# Designing a minibinder for acyl-CoA carboxylase subunit epsilon

The target is acyl-CoA carboxylase subunit epsilon from Micromonosporaceae.

Target sequence: MGTTSPTKGSGFLSDEADPTPNELVAIEREMPLIEAEVALVDAEIRMLTAEGGPSALDWRRLRRAEARVLREAAALASRPSTFPRRSAA

Starting minibinder: SKERLREIVKKVAARAAGLMLQRIVYYYPEASYGRRARELLKKYDPEDEEKVEEAREIVEEAIREAKKAGPEGLLARYIRIYERVMRILRKLSQ

Predicted complex (target, then binder):
């Protein structure tokens, strides 16, 4: 049941007991996006459960969380030596 | 550094589990795991390892049941986030 759609079938993380140095780097690079996605879920839940409907602050929090996810996803997709056209990932 | 990263991921996993409990209660309030999720949520503390482990058990049961309903159930997006976090945590915990 450890199935994840994007990474399990072609996972970056091996089944080896100890993480490799490359796996540790990959995890460190991925964590900001994961944290942003968790924060976005939190903001979405607050929107859905707000008494009297979402406030202006709730909408701002949601937009900031969405923007953060987009920023972190773009950063993760960019490699330090990415060529002018995008490489197949 | 591995130990520091493991502690960070552990906190994210505990938060993700709490959010999963909320989604489980919302979508499956009448299931046995939905009722257990509701009761745990009243006292959930992501710093309390016993409650985090209880949450993990409930969440993993809900995931098994959701996958029986099909690959794109109501929880699908949340399952992807949760499972990614847990896979990372297991890798860091050996």
């Amino acid at each position: 049941m450890g199935t994840t759609s994007p990474t399990k079938g072609s996972g970056f993380l091996s089944d080896e007991a100890d993480p490799t140095p490359n796996e540790l780097v990959a995890i460190e690079r991925e964590m900001p996006l994961i944290e942003a996605e968790v924060a976005l879920v939190d903001a979405e839940i607050r929107m859905l459960t707000a008494e009297g409907g979402p406030s202006a602050l709730d909408w701002r929090r949601l937009r900031r969380a969405e923007a953060r996810v987009l920023r972190e996803a773009a950063a993760l997709a960019s490699r330090p030596s990415t060529f002018p056209r995008r490489s197949a990932a | 550094s591995k130990e520091r990263l493991r502690e960070i991921v552990k906190k994210v996993a505990a938060r993700a589990a709490g959010l999963m409990l909320q989604r489980i209660v919302y979508y499956y309030p009448e299931a046995s795991y939905g009722r257990r999720a509701r009761e745990l949520l009243k006292k959930y503390d992501p710093e309390d390892e016993e409650k985090v482990e209880e949450a993990r058990e409930i969440v993993e049961e809900a995931i098994r049941e959701a996958k029986k309903a099909g690959p794109e159930g109501l929880l699908a997006r949340y399952i992807r986030i949760y499972e990614r976090v847990m896979r990372i945590l297991r890798k860091l915990s050996q």

All structures and binding changes here come from computer predictions, not lab measurements.

## Helices 1 and 4 along the target

How would I8R, in the binder's helix 1, change the interaction with the target? It is predicted to strengthen it. I8 only grazes the target's E35, whereas arginine forms a salt bridge with it and rests against the target's M31. The longer reach probably helps, even though the binder's K91 loses its hydrogen bonds to the target's S14. This variant becomes the running best.

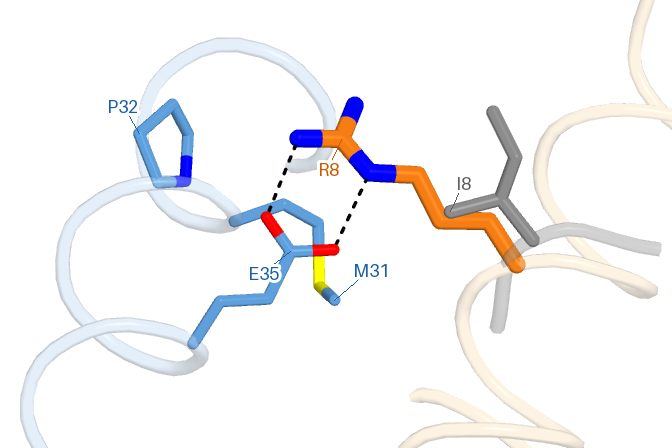
I8R beside target M31, P32 and E35, with the old side chain in gray, the new one in orange and target residues in blue. Dashes in these pictures mark polar contacts in a single prediction; a bond that most other predictions lack is treated as absent in the text.

Does the K91T variant gain or lose predicted affinity? It loses affinity. On helix 4, lysine pairs with the target's E23, while threonine touches the target's P19 instead. A short, neutral side chain cannot replace that salt bridge, which may explain the loss. K91 stays.

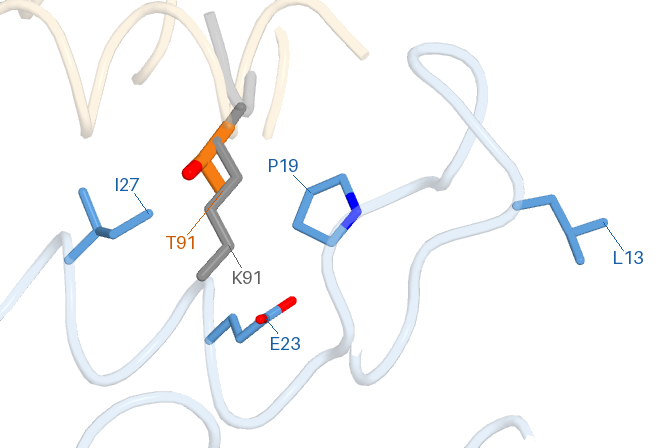
K91T with target L13, P19, E23 and I27.

Is modelled binding gained or reduced with L5R? Reduced, and sharply. This helix 1 leucine lies against the target's I27 and E28. Arginine adds a salt bridge to E28 but lets go of I27, suggesting that the hydrophobic contact is worth more than the new charge pair. The binder keeps L5.

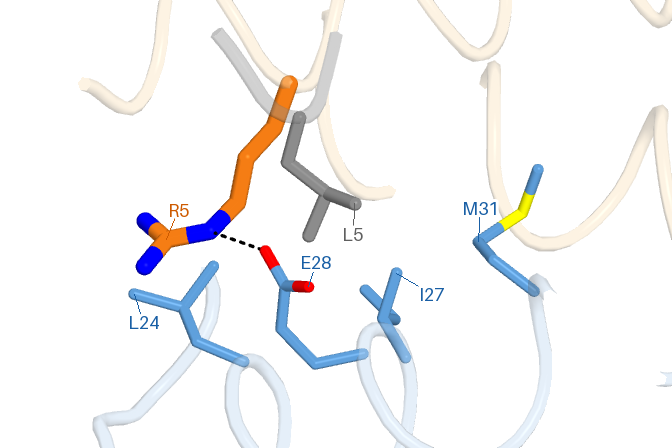
L5R with target L24, I27, E28 and M31.

Does Q22K weaken or strengthen the predicted association? It weakens it greatly. Farther along helix 1, glutamine sits against the target's I45. The lysine variant cannot be placed reliably on the target, so there are no new contacts to interpret. A charge beside hydrophobic I45 may be unwelcome, but that is a guess. Q22 stays.

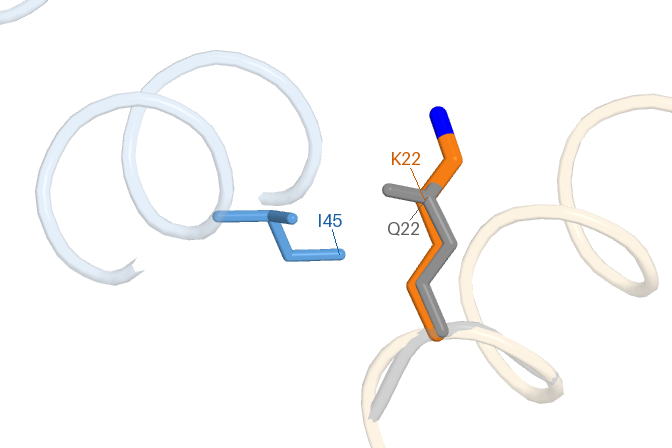
Q22K near target I45, with the variant laid onto the earlier design's pose.

What would R23L, one position along, do to the interaction? It is expected to strengthen it greatly. Both side chains touch the target's I45, so the difference probably lies in their chemistry: leucine offers a nonpolar surface without bringing a charge that prefers water. R23L joins I8R in the running best.

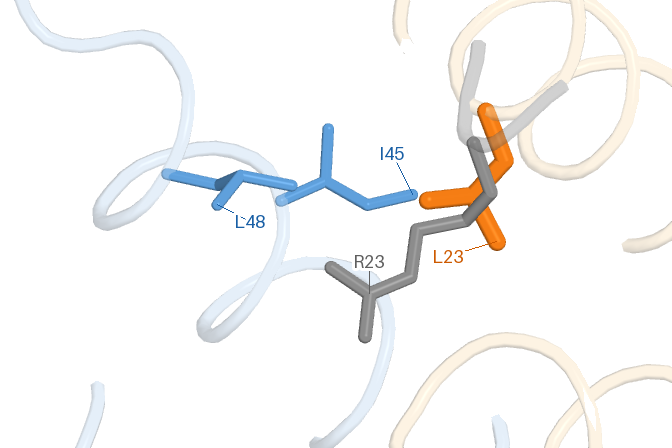
R23L with target I45 and L48.

## The middle of the interface

Does I88V gain or lose affinity for the target? Neither; predicted affinity is about the same. Valine is a carbon smaller but still reaches the target's I27 from helix 4. Elsewhere, the binder's Q94 gains a hydrogen bond to the backbone of target D15, and the binder's V12 loses touch with target M31. The swap is not kept.

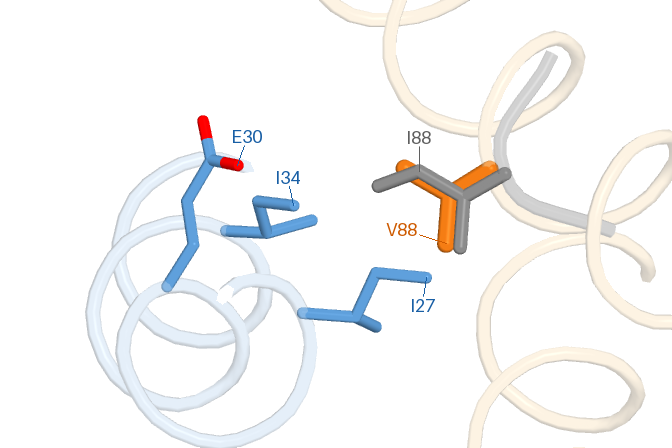
I88V with target I27, E30 and I34.

Is binding gained or reduced with R15M? Neither, according to the prediction. This helix 1 arginine leans on the target's V38 and forms a salt bridge with its D42. Methionine keeps only the V38 contact, so the bridge appears dispensable. The running best retains R15.

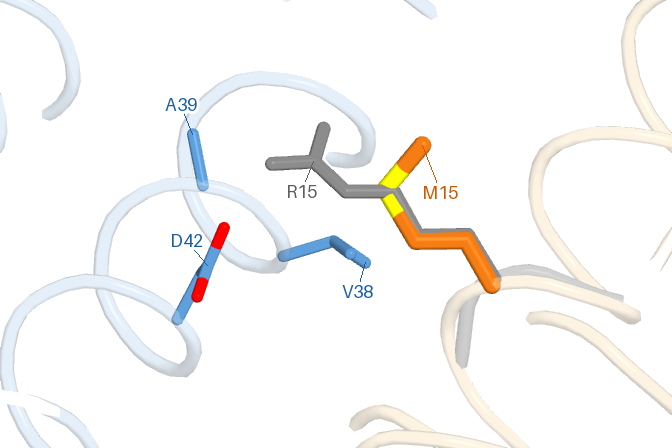
R15M with target V38, A39 and D42.

Does R8F weaken or strengthen the computed association? It does neither. Phenylalanine gives up the salt bridge to the target's E35 but lies against both that residue and M31. Reaching this patch may therefore matter more than carrying a charge. R8 stays.

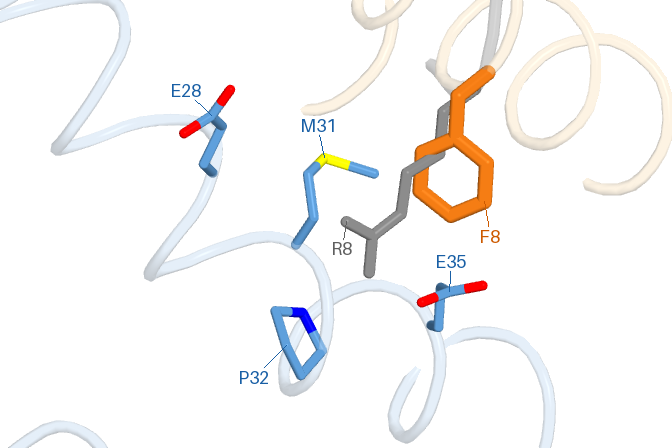
R8F with target E28, M31, P32 and E35.

How would Y78A, on helix 4, change the interaction? It would strengthen it, the model predicts. Alanine still touches the target's V41, as tyrosine does, and the binder's L74 now meets V41 too. Removing the bulky ring plausibly lets the helix settle more comfortably against the target. Y78A is carried into the running best.

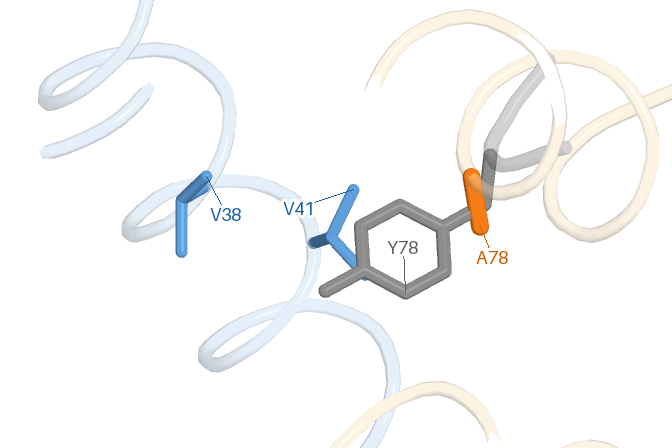
Y78A with target V38 and V41.

Does the L19M variant gain or lose predicted affinity? Neither. From helix 1, leucine spans the target's V38, V41, D42 and I45, while methionine keeps only V38 and V41. The binder's R8, A78 and K91 also lose contact with target M31, V41 and P19, respectively. The contacts do not explain why this costs so little. L19 remains.

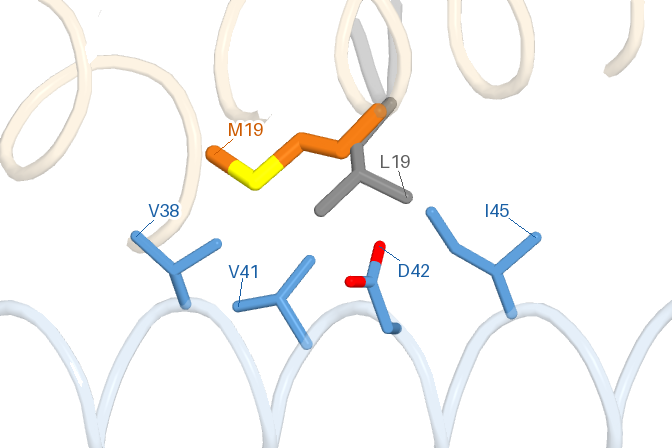
L19M with target V38, V41, D42 and I45.

## The binder's termini and the target's loop

Is modelled binding gained or reduced with L92F? It is essentially unchanged. Near the tip of helix 4, leucine touches the target's I27, and phenylalanine extends to its P19 and L24 as well. However, the binder's K2 and K91 both lose contact with P19, perhaps cancelling the benefit. L92 stays.

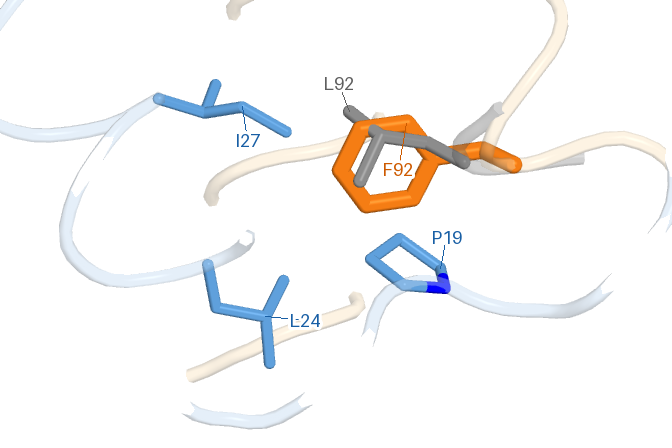
L92F with target P19, L24 and I27.

Does Q94N weaken or strengthen the association? In the prediction, it does neither. Glutamine, in the binder's terminal loop, rests on the target's A17, whereas the shorter asparagine merely brushes its D15 and D18. This tail probably contributes little, and the swap is set aside.

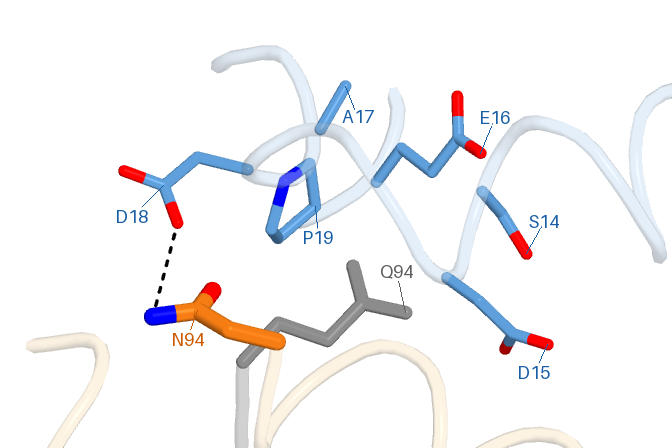
Q94N beside the target stretch from S14 to P19.

How would K2R, at the start of helix 1, change the predicted interaction? It likely wouldn't. Arginine preserves the salt bridge to the target's D18 and the contact with P19, losing only L24. The two positive side chains seem interchangeable here, and K2 is retained.

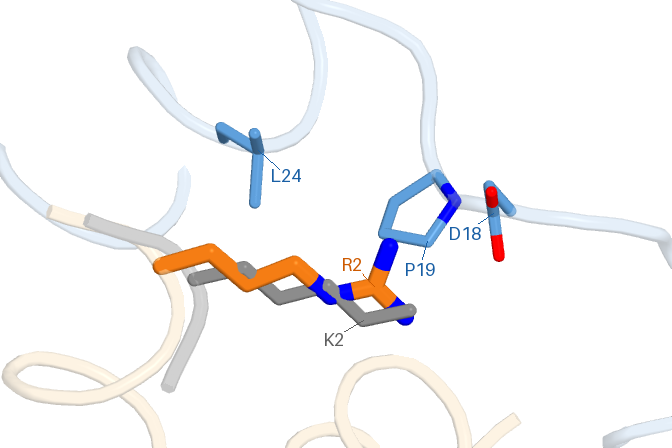
K2R with target D18, P19 and L24.

## Around the target's acidic side chains

Does R8Y gain or lose affinity? Neither; computed affinity holds about level. Tyrosine covers the target's M31 and E35, replacing the salt bridge to E35 with a hydrogen bond. As with phenylalanine, a large side chain that reaches both residues seems sufficient. The running best keeps R8.

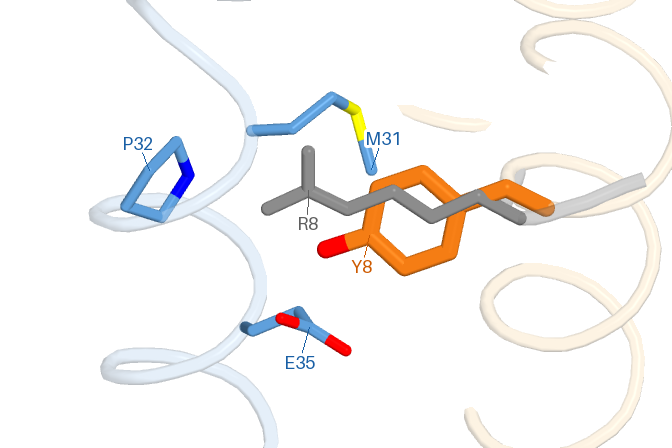
R8Y with target M31, P32 and E35.

Is predicted binding gained or reduced with R77M? Neither. On helix 4, this swap trades a salt bridge with the target's E44 for nonpolar contacts with its L40 and V41, while the binder's R8 slips off target M31. The gains and losses may simply balance. R77 stays.

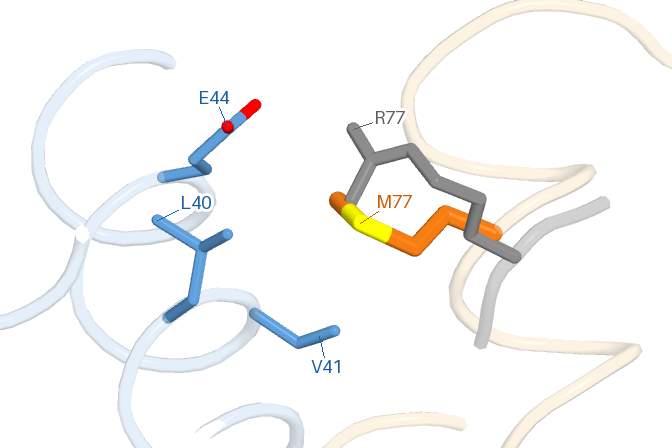
R77M with target L40, V41 and E44.

Does K91R weaken or strengthen the modelled association? It does neither. Arginine keeps lysine's contacts with the target's E23 and P19, touches S14, and forms hydrogen bonds to the backbone of S14 and A17. The binder's K2 loses P19. Taken with K91T, this suggests that the E23 salt bridge matters more than the extras. K91 remains.

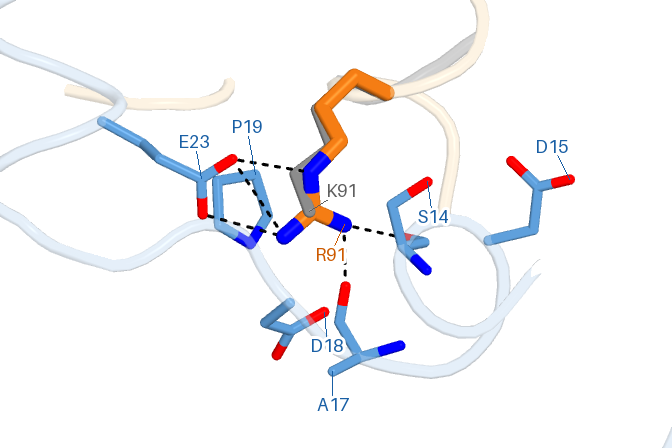
K91R with target S14, A17, P19 and E23 among the residues drawn.

What would K2Y do to the interaction? It is expected to leave it much the same. Tyrosine maintains contact with the target's P19 and L24 but has no salt bridge to D18, so that charge pair looks optional. The swap is not carried forward.

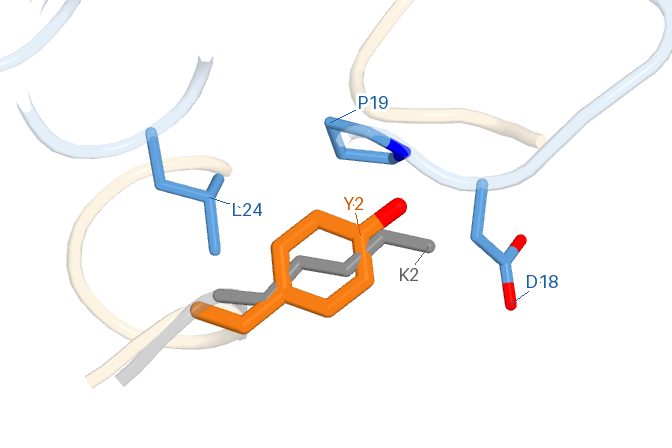
K2Y with target D18, P19 and L24.

## The nonpolar face of helix 1

Does the V9L variant gain or lose predicted affinity? Neither. Valine and leucine both meet the target's M31. With the larger residue, the binder's L5 gains contact with M31 and its V12 loses it, which looks like a reshuffling around the same side chain. V9 stays.

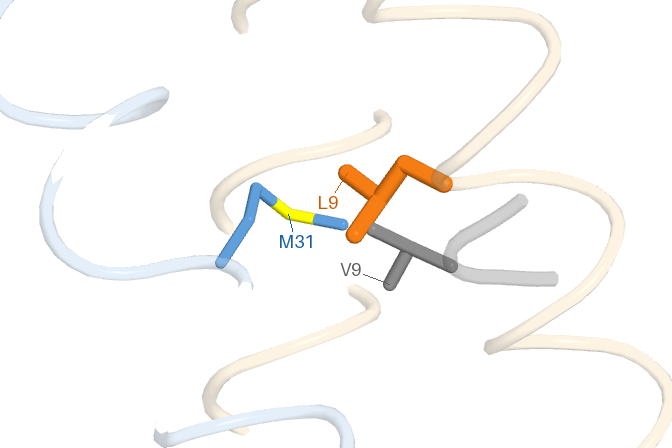
V9L with target M31.

Is binding gained or reduced with L23M? Neither; the prediction hardly moves. Methionine sits against the target's I45 as leucine does, supporting the idea that this position favors an uncharged, hydrophobic side chain over arginine. L23 is retained.

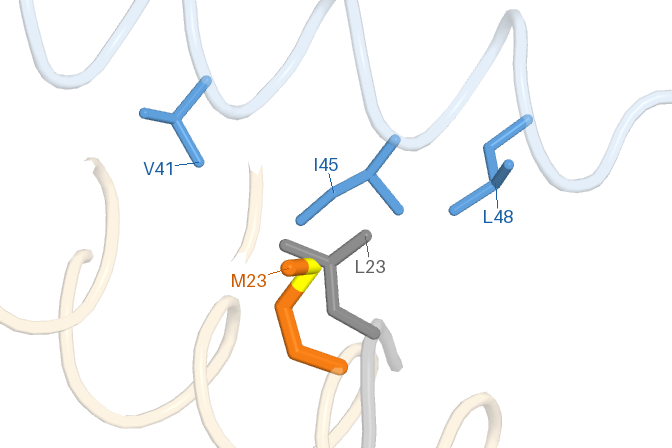
L23M with target V41, I45 and L48.

## The whole interface

The best design overall carries I8R, R23L and Y78A. It is predicted to bind far better than the start, with a confidently modelled interface.

Its sequence: SKERLRERVKKVAARAAGLMLQLIVYYYPEASYGRRARELLKKYDPEDEEKVEEAREIVEEAIREAKKAGPEGLLARAIRIYERVMRILRKLSQ

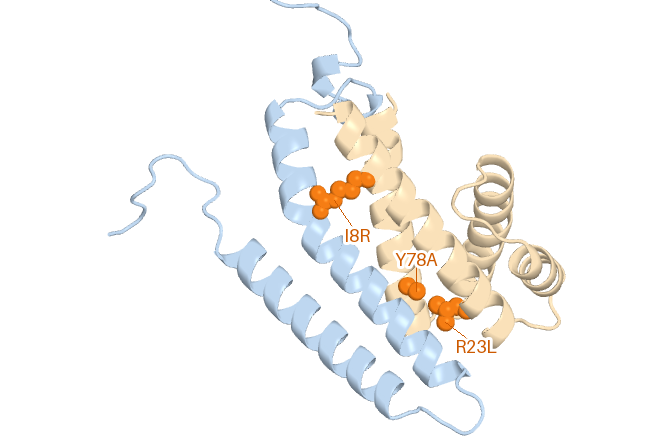
The final complex, with the target in pale blue, the binder in pale orange and side chains that differ from the start as orange spheres.

The predictions favor a binder whose helices 1 and 4 cover the target's hydrophobic stripe. Binder L5, I88 and L92 gather around target I27, and binder R8, V9 and V12 around target M31. Farther along, binder L19, L74 and A78 meet target V41, binder L19, Q22 and L23 meet target I45, and binder Y26 and Y27 cover target L48.

On the binder, the favored choices are leucine at 5, leucine or methionine at 23, and small alanine over bulky tyrosine at 78. Position 8 suits a side chain that reaches both M31 and E35 on the target, whether arginine, phenylalanine or tyrosine. Position 91 suits lysine or arginine, paired with target E23. The salt bridges from binder positions 2, 15 and 77 can each give way to nonpolar contact with little predicted change.

The predictions argue against threonine at 91, and especially against arginine at 5 or 23 and lysine at 22. Acidic as this target is, its hydrophobic patches at I27 and I45 appear to prefer uncharged partners.